The binder covers two neighboring stretches of a bacterial antibiotic biosynthesis monooxygenase: a helix ending in an arginine-rich patch, and a proline-containing loop that leads into another helix.

Target sequence: MIVRTWGGRVPLEHEAGFHQHLLATGVADCRRRSGCLEVQVWRRRDEDGWVRFLLISWWQDRGVVRQYAGGDAETAVLYPGDERFGLVPDTTVTHYELVSEQAGSLTPPSRAAAP

Starting binder, a helical miniprotein of 94 residues: SEEVLKEFDAFYEEIKQELQKIYKEVKDFEDAYDEFMEFYLNIMEEFTDVFDQLENDKKLSPEQKQELLEKFKRRIRKKLRKFKKKIKEILANQ

In silico complex, binder last:
């Protein structure tokens, strides 16, 4: 199981608009992939008038991540319309392997049982 | 089945690449940009709906899922062809 993290920031006046855009673009794109286990959007409002978003996605394996992200999985996936919200994106993303968990607390909701 | 989902994924990537090419052409032209964004989001929503049916609808047989995918692919290609004509007209008036 792989966790992929992407971050970016928008001006505060674009927080609500970008959140909805992200749901319709980045979140939905992840959710259209067989082997995407969960997607979450997190936010941090900074005192400098910026809002940082963190998109966290859970994937079955590295192969499914490459189908989503393309051949260079460490490069951020950006979407049409991102720039209209003043997005300053992180250009690289990070991946983590699950090495331990407590009784289901870190595991995203699973898909229907595999064969 | 897994084969239908692999075919869906390949088609999805094909259409995403075509839409990205159109986006690069229209992003600096406000009227074309607005038309593109509406079309893009609607197409992406249709992909979400079909994915959910292929992945989660237990009442569809494998043959019905394959037929659904083939009908969907034809519909999307037709919509994209019509949209490309519309965009050319809008850009000619910019």
């Amino acid at each position: 199981m792989i966790v992929r993290t992407w971050g970016g920031r928008v001006p505060l006046e674009h927080e609500a608009g970008f959140h909805q855009h992200l749901l319709a673009t980045g979140v939905a794109d992840c959710r259209r992939r067989s082997g995407c286990l969960e997607v979450q959007v997190w936010r941090r409002r900074d005192e400098d008038g910026w809002v940082r978003f963190l998109l966290i996605s859970w994937w079955q394996d590295r192969g499914v991540v490459r189908q989503y992200a393309g051949g260079d999985a460490e490069t951020a996936v950006l979407y049409p319309g991102d720039e209209r919200f003043g997005l300053v994106p992180d250009t690289t993303v990070t991946h983590y392997e699950l090495v331990s968990e407590q009784a289901g607390s870190l595991t995203p909701p699973s898909r229907a049982a595999a064969p | 089945s897994e084969e239908v989902l692999k075919e869906f994924d390949a088609f999805y990537e094909e259409i995403k690449q075509e839409l990205q090419k159109i986006y690069k052409e229209v992003k600096d032209f406000e009227d074309a940009y607005d038309e593109f964004m509406e079309f893009y989001l609607n197409i992406m929503e249709e992909f979400t709906d079909v994915f959910d049916q292929l992945e989660n609808d237990k009442k569809l047989s494998p043959e019905q899922k394959q037929e659904l995918l083939e009908k969907f692919k034809r519909r999307i290609r037709k919509k994209l062809r019509k949209f490309k004509k519309k965009i050319k007209e809008i850009l000619a008036n910019q």

The first target stretch runs from H21 to S34, the second from L78 to F85. Mutations always refer to the binder. All structures and binding outcomes here are predictions, with no affinity measurements behind them.

## Design 1

T48V and E55A, in helix 2, are expected to hurt, so the start remains the working design. Valine packs against target A28 but cannot keep threonine's hydrogen bond to target R32, and position 55 loses its marginal contact with target S34. Reduced contact with the arginine may contribute, though neither mutation is tested alone.

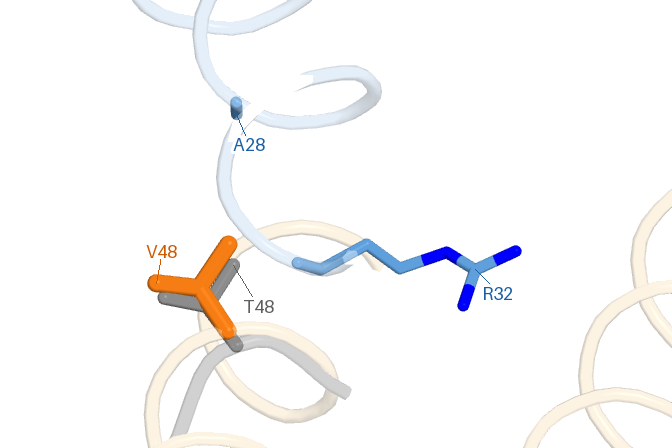
T48V beside target A28 and R32, with the old side chain gray, the new one orange and target residues blue. In every panel, a dashed line is a polar contact in that particular model; only those that persist from model to model count as bonds in the text.

## Design 2

With Y33F and F36Y in helix 2, predicted binding is sharply reduced, and both are dropped. The original rings rest on target R84 and P80, respectively. Moving a hydroxyl between them looks conservative, yet no reliable complex emerges to show what changes.

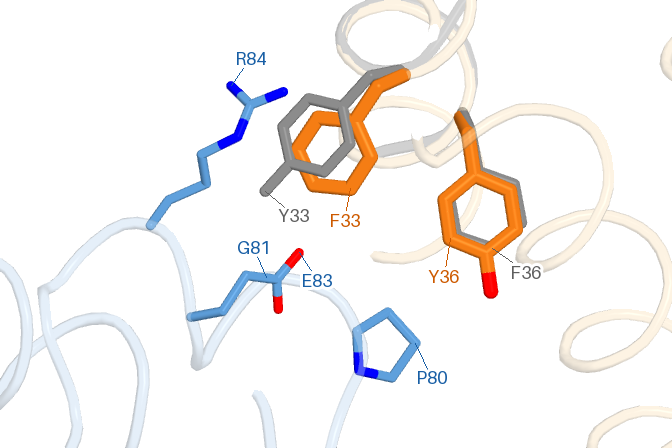
Y33F and F36Y overlaid on the earlier pose, with target P80, G81, E83 and R84.

## Design 3

Q20D, E45L, F51L and K58P are far inferior by the score and are discarded. Of the replaced residues, only F51 has substantial contact, along target R32 to S34. The variant's placement is uncertain, so the loss cannot be assigned to that ring.

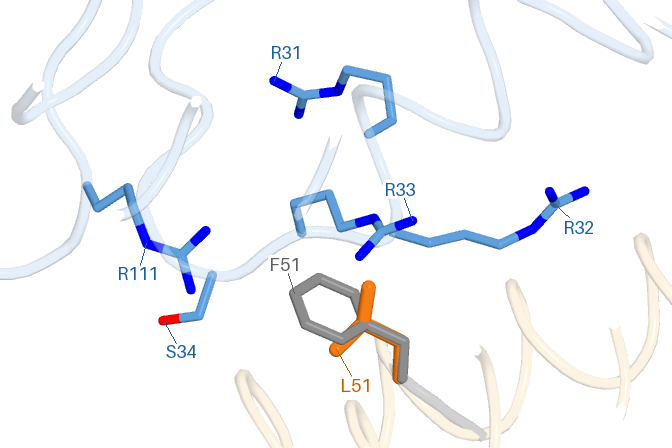
F51L overlaid on the earlier pose, near target R31 to S34.

## Design 4

E13M and T48I are expected to hurt considerably, leaving the working design as it is. Hydrophobic side chains replace a helix 1 salt bridge to target R33 and a helix 2 hydrogen bond to target R32. Losing both could matter, but the modelled complex is too uncertain to tell.

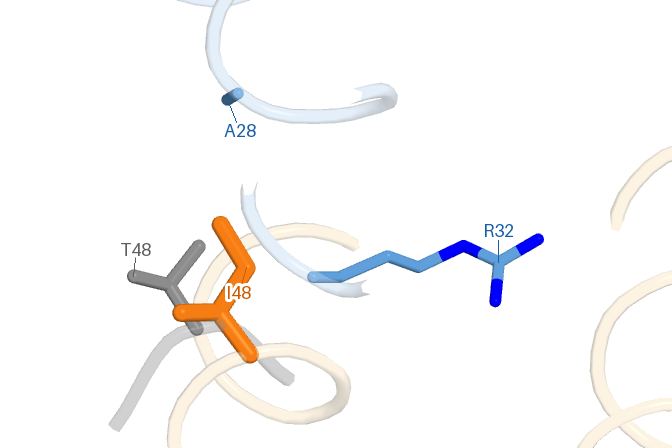
T48I with target A28 and R32.

## Design 5

E13K, Q20W, Y40F and L41Y improve predicted binding and become the working design. On helix 1, W20 covers target Y79 and P80, which glutamine scarcely reached. On helix 2, F40 adds target T25 to its P80 contact, while Y41 turns leucine's glancing contact into packing on target H21 and A24 and a hydrogen bond to H21.

K13 gives up the salt bridge and brings positive charge near target R33, but bonds to target Q67's backbone, and binder D9 now pairs with R33. Broader aromatic packing plausibly outweighs the repulsion.

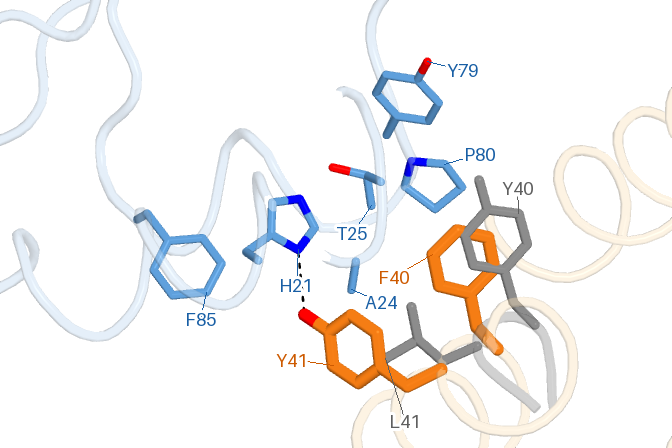
L41Y and Y40F among target H21, A24, T25, Y79, P80 and F85.

## Design 6

Predicted binding falls steeply with D9E, K27E, F47W and T48N, and none is kept. E9 pairs with both target R32 and R33, but W47 and N48 lose their predecessors' contacts with R32. At the other end of helix 1, E27 places an acid near target E83. Repulsion and lost contacts probably outweigh the added salt bridge.

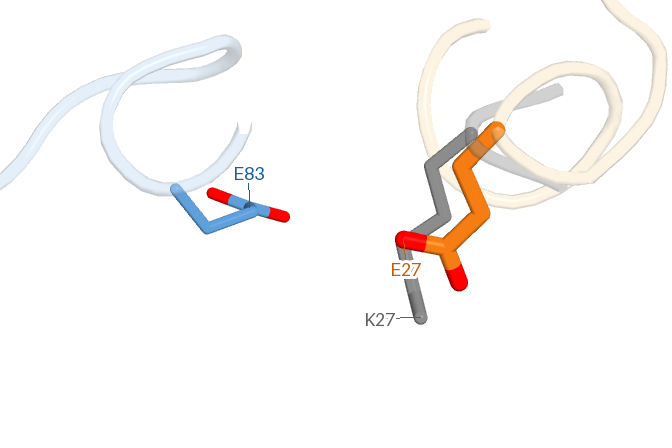
K27E beside target E83.

## Design 7

L5N, Y23M, Y41N and M44F give a far inferior score and are set aside. Y23 normally packs along target P80, G81 and E83, hydrogen bonding to the latter two, while Y41 engages target H21. Removing both tyrosines is a plausible cause, although there is no dependable pose to confirm it.

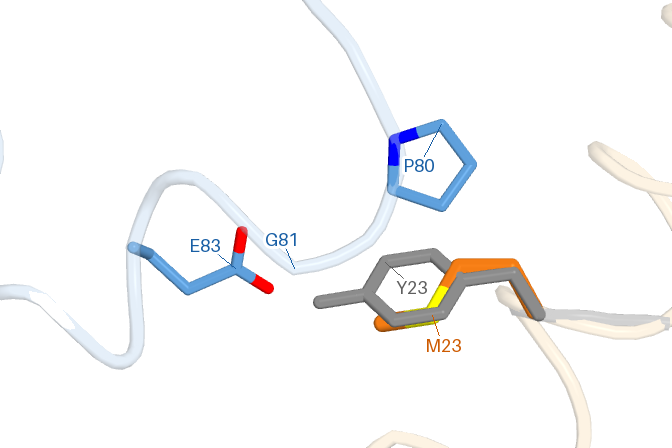
Y23M overlaid on the earlier pose, with target P80, G81 and E83.

## Design 8

M37E and Y41M, in helix 2, are expected to hurt badly and are not retained. Glutamate abandons methionine's packing on target P80 and G81, a surface with little to offer a charge. M41 still touches target A24 but loses H21, and binder Y23 no longer bonds to target G81. Both stretches appear less well covered.

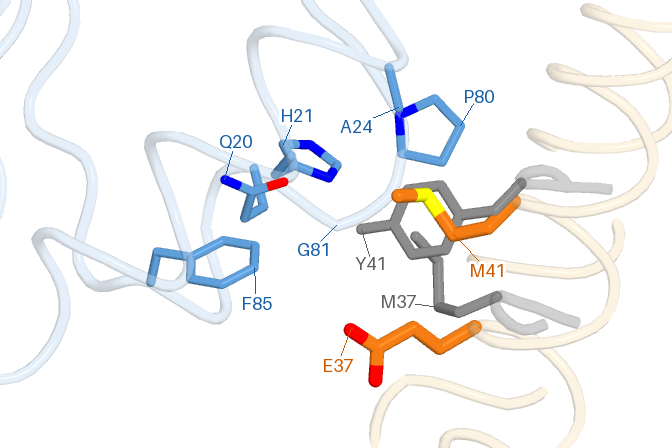
Y41M and M37E, with target H21, A24, P80, G81 and F85.

## Design 9

Y12F with T48V is superior by the score and becomes the working design. F12, in helix 1, still packs on target D29 and R32 without tyrosine's hydrogen bonds. V48 trades its predecessor's bond to target R32 for packing on A28, while binder D9 gains a salt bridge to R32.

That new partner may compensate the arginine for its lost bonds. Since T48V also appears in the inferior Design 1, its effect may depend on its companions.

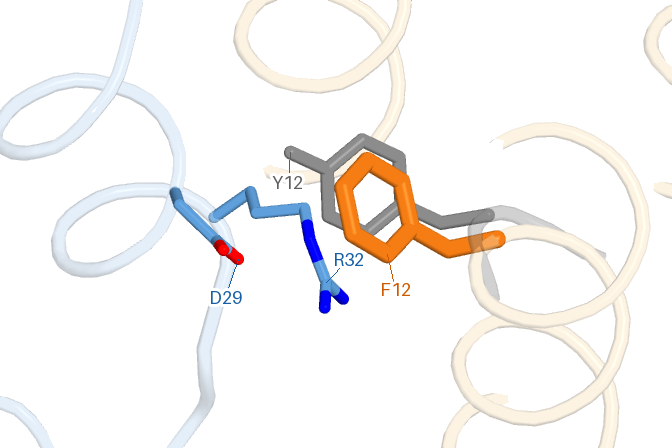
Y12F against target D29 and R32.

## Design 10

Y41W and E55D greatly reduce predicted binding, so neither carries forward. Tryptophan leaves tyrosine's site at target H21 and A24 and reaches D29, R32 and Y79, while the shorter D55 loses a hydrogen bond to target S34. The binder shifts and its D9 salt bridges break, suggesting that the larger ring fits poorly in the original position.

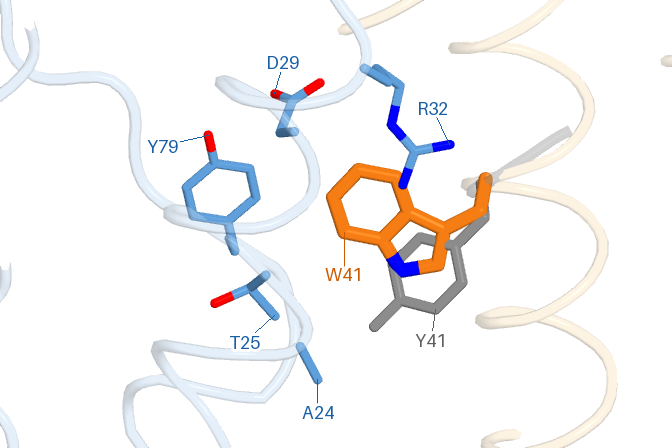
Y41W with the old binder overlaid on the new pose, among target A24, T25, D29, R32 and Y79.

## Design 11

The helix 2 pair E30D and M44W is far inferior by the score and is dropped. D30 preserves the salt bridge to target R84. W44, however, contacts target Y79 in place of methionine's T25, A28 and D29. A flexible chain probably follows this helix surface better than a rigid, bulky ring.

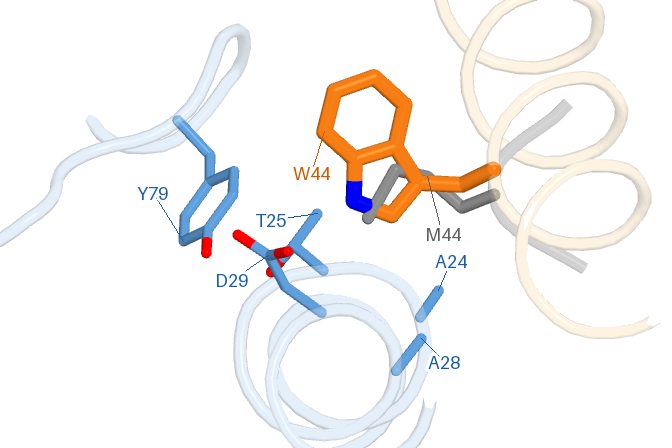
M44W with target A24, T25, A28, D29 and Y79.

## Design 12

F12Y and F51L are expected to hurt substantially, and the working design stands. Y12 hydrogen bonds to target D29 but loses phenylalanine's packing. L51 touches only target R33, where the ring spanned R31 to S34, and binder M44 loses target T25 and A28. The cost may come from this wider loosening.

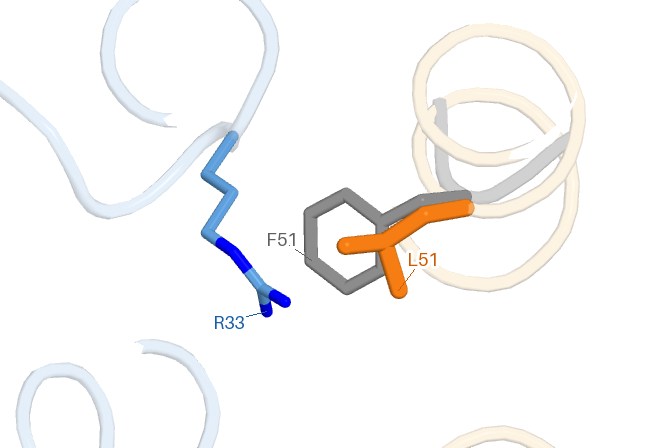
F51L beside target R33, with the old binder overlaid on the new pose.

## Design 13

Predicted binding is improved by K16M and E38A, which join the working design. In helix 1, M16 gives up lysine's salt bridge to target D29 and only brushes Y79 and P80. Position 38 has no lasting contact before or after. Binder F40 gains packing on target Y79, but the contacts do not clearly explain the improvement.

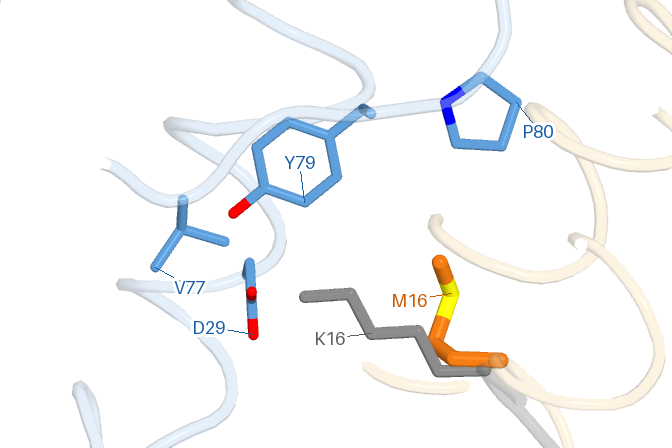
K16M near target D29, V77, Y79 and P80.

## Design 14

D9S, K13R, Y23P and F51R strongly reduce predicted binding and are discarded. Serine removes the acid paired with target R32 and R33, and R51 puts positive charge where a ring lay against them. Proline removes Y23's hydrogen-bonding side chain and could distort helix 1. With no reliable pose, these remain chemical inferences.

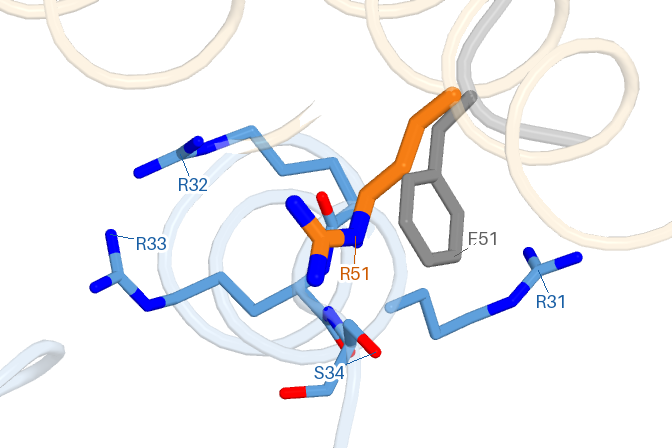
F51R overlaid on the earlier pose, along target R31 to S34.

## Design 15

D9Y, F12R, Y33E and V48Q are expected to hurt severely, and none is adopted. Y9 packs on target R33 but forfeits aspartate's salt bridges. R12 pairs with target D29 at the price of sitting near R32. E33 still touches target R84, while Q48 moves from target A28 and R31 to R32. Poorer charge matching at the arginines is a likely contributor.

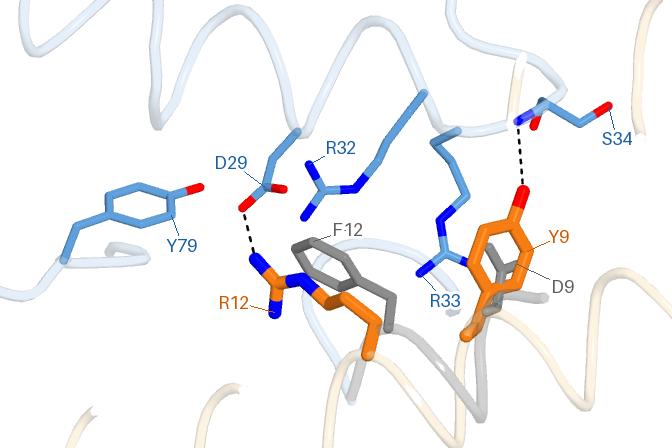
F12R and D9Y, with target D29, R32, R33, S34 and Y79.

## Design 16

F12Y and D49T leave predicted binding essentially unchanged, and the working design stays. This time Y12 keeps the packing on target D29 and R32 while hydrogen bonding to D29, and position 49 remains out of contact. Either ring seems acceptable here, so tyrosine is unlikely to explain Design 12 alone.

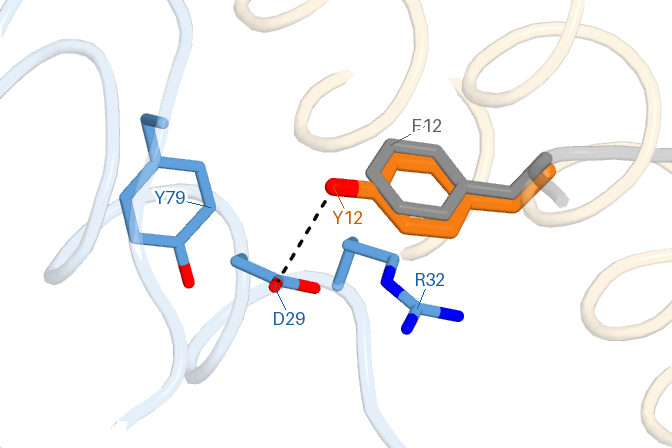
F12Y with target D29, R32 and Y79.

## Design 17

F51G, E55A, K59S and R75E are about level by the score and are not taken up. Glycine loses nearly all the ring's contact with target R31 to S34, while positions 59 and 75 stay away from the target. Binder A55 and L5 now pack on target S34, and binder F47 on target R32. These neighbors may compensate, making F51 less essential than its broad contact suggests.

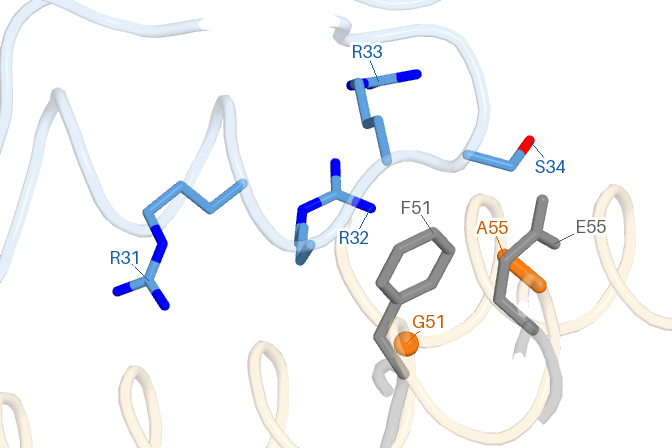
F51G and E55A along target R31 to S34.

## What the target favors

The best design overall is Design 13, which carries Y12F, E13K, K16M, Q20W, E38A, Y40F, L41Y and T48V. Its modelled interface is confident, and its predicted binding is greatly improved over the start.

Final sequence: SEEVLKEFDAFFKEIMQELWKIYKEVKDFEDAYDEFMAFFYNIMEEFVDVFDQLENDKKLSPEQKQELLEKFKRRIRKKLRKFKKKIKEILANQ

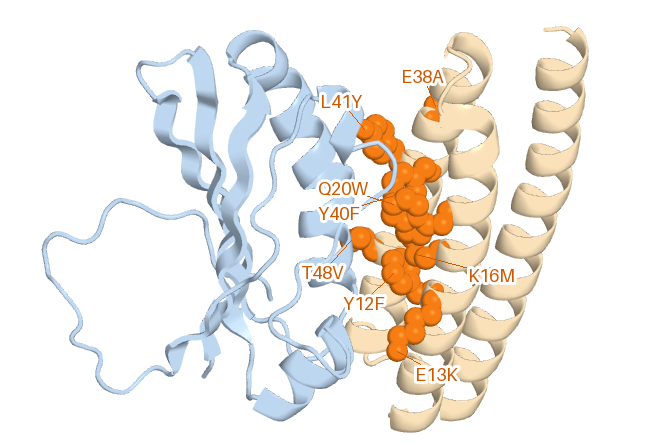
The final complex, with the target pale blue, the binder pale orange and side chains that differ from the start as orange spheres.

The predictions favor a largely aromatic cover over target Y79 to G81, supplied by binder W20, Y23, F36, M37 and F40, with Y23 also hydrogen bonding to target G81 and E83. Along the target helix from H21 to R32, they favor tyrosine at binder position 41 to reach H21, flexible methionine at 44 and compact valine at 48.

At target R32 and R33, the favored arrangement is an acid at binder position 9 with phenylalanine or tyrosine at 12. Binder F51 adds packing but appears replaceable when neighbors fill in. Target R84 is met by an acid at binder position 30 and tyrosine at 33.

The predictions argue against tryptophan at binder positions 41 and 44, acids at 27 and 37, arginine at 12 or 51, and removing the tyrosines at 23 and 41. Every design changes several residues at once, so each single-position preference remains an inference.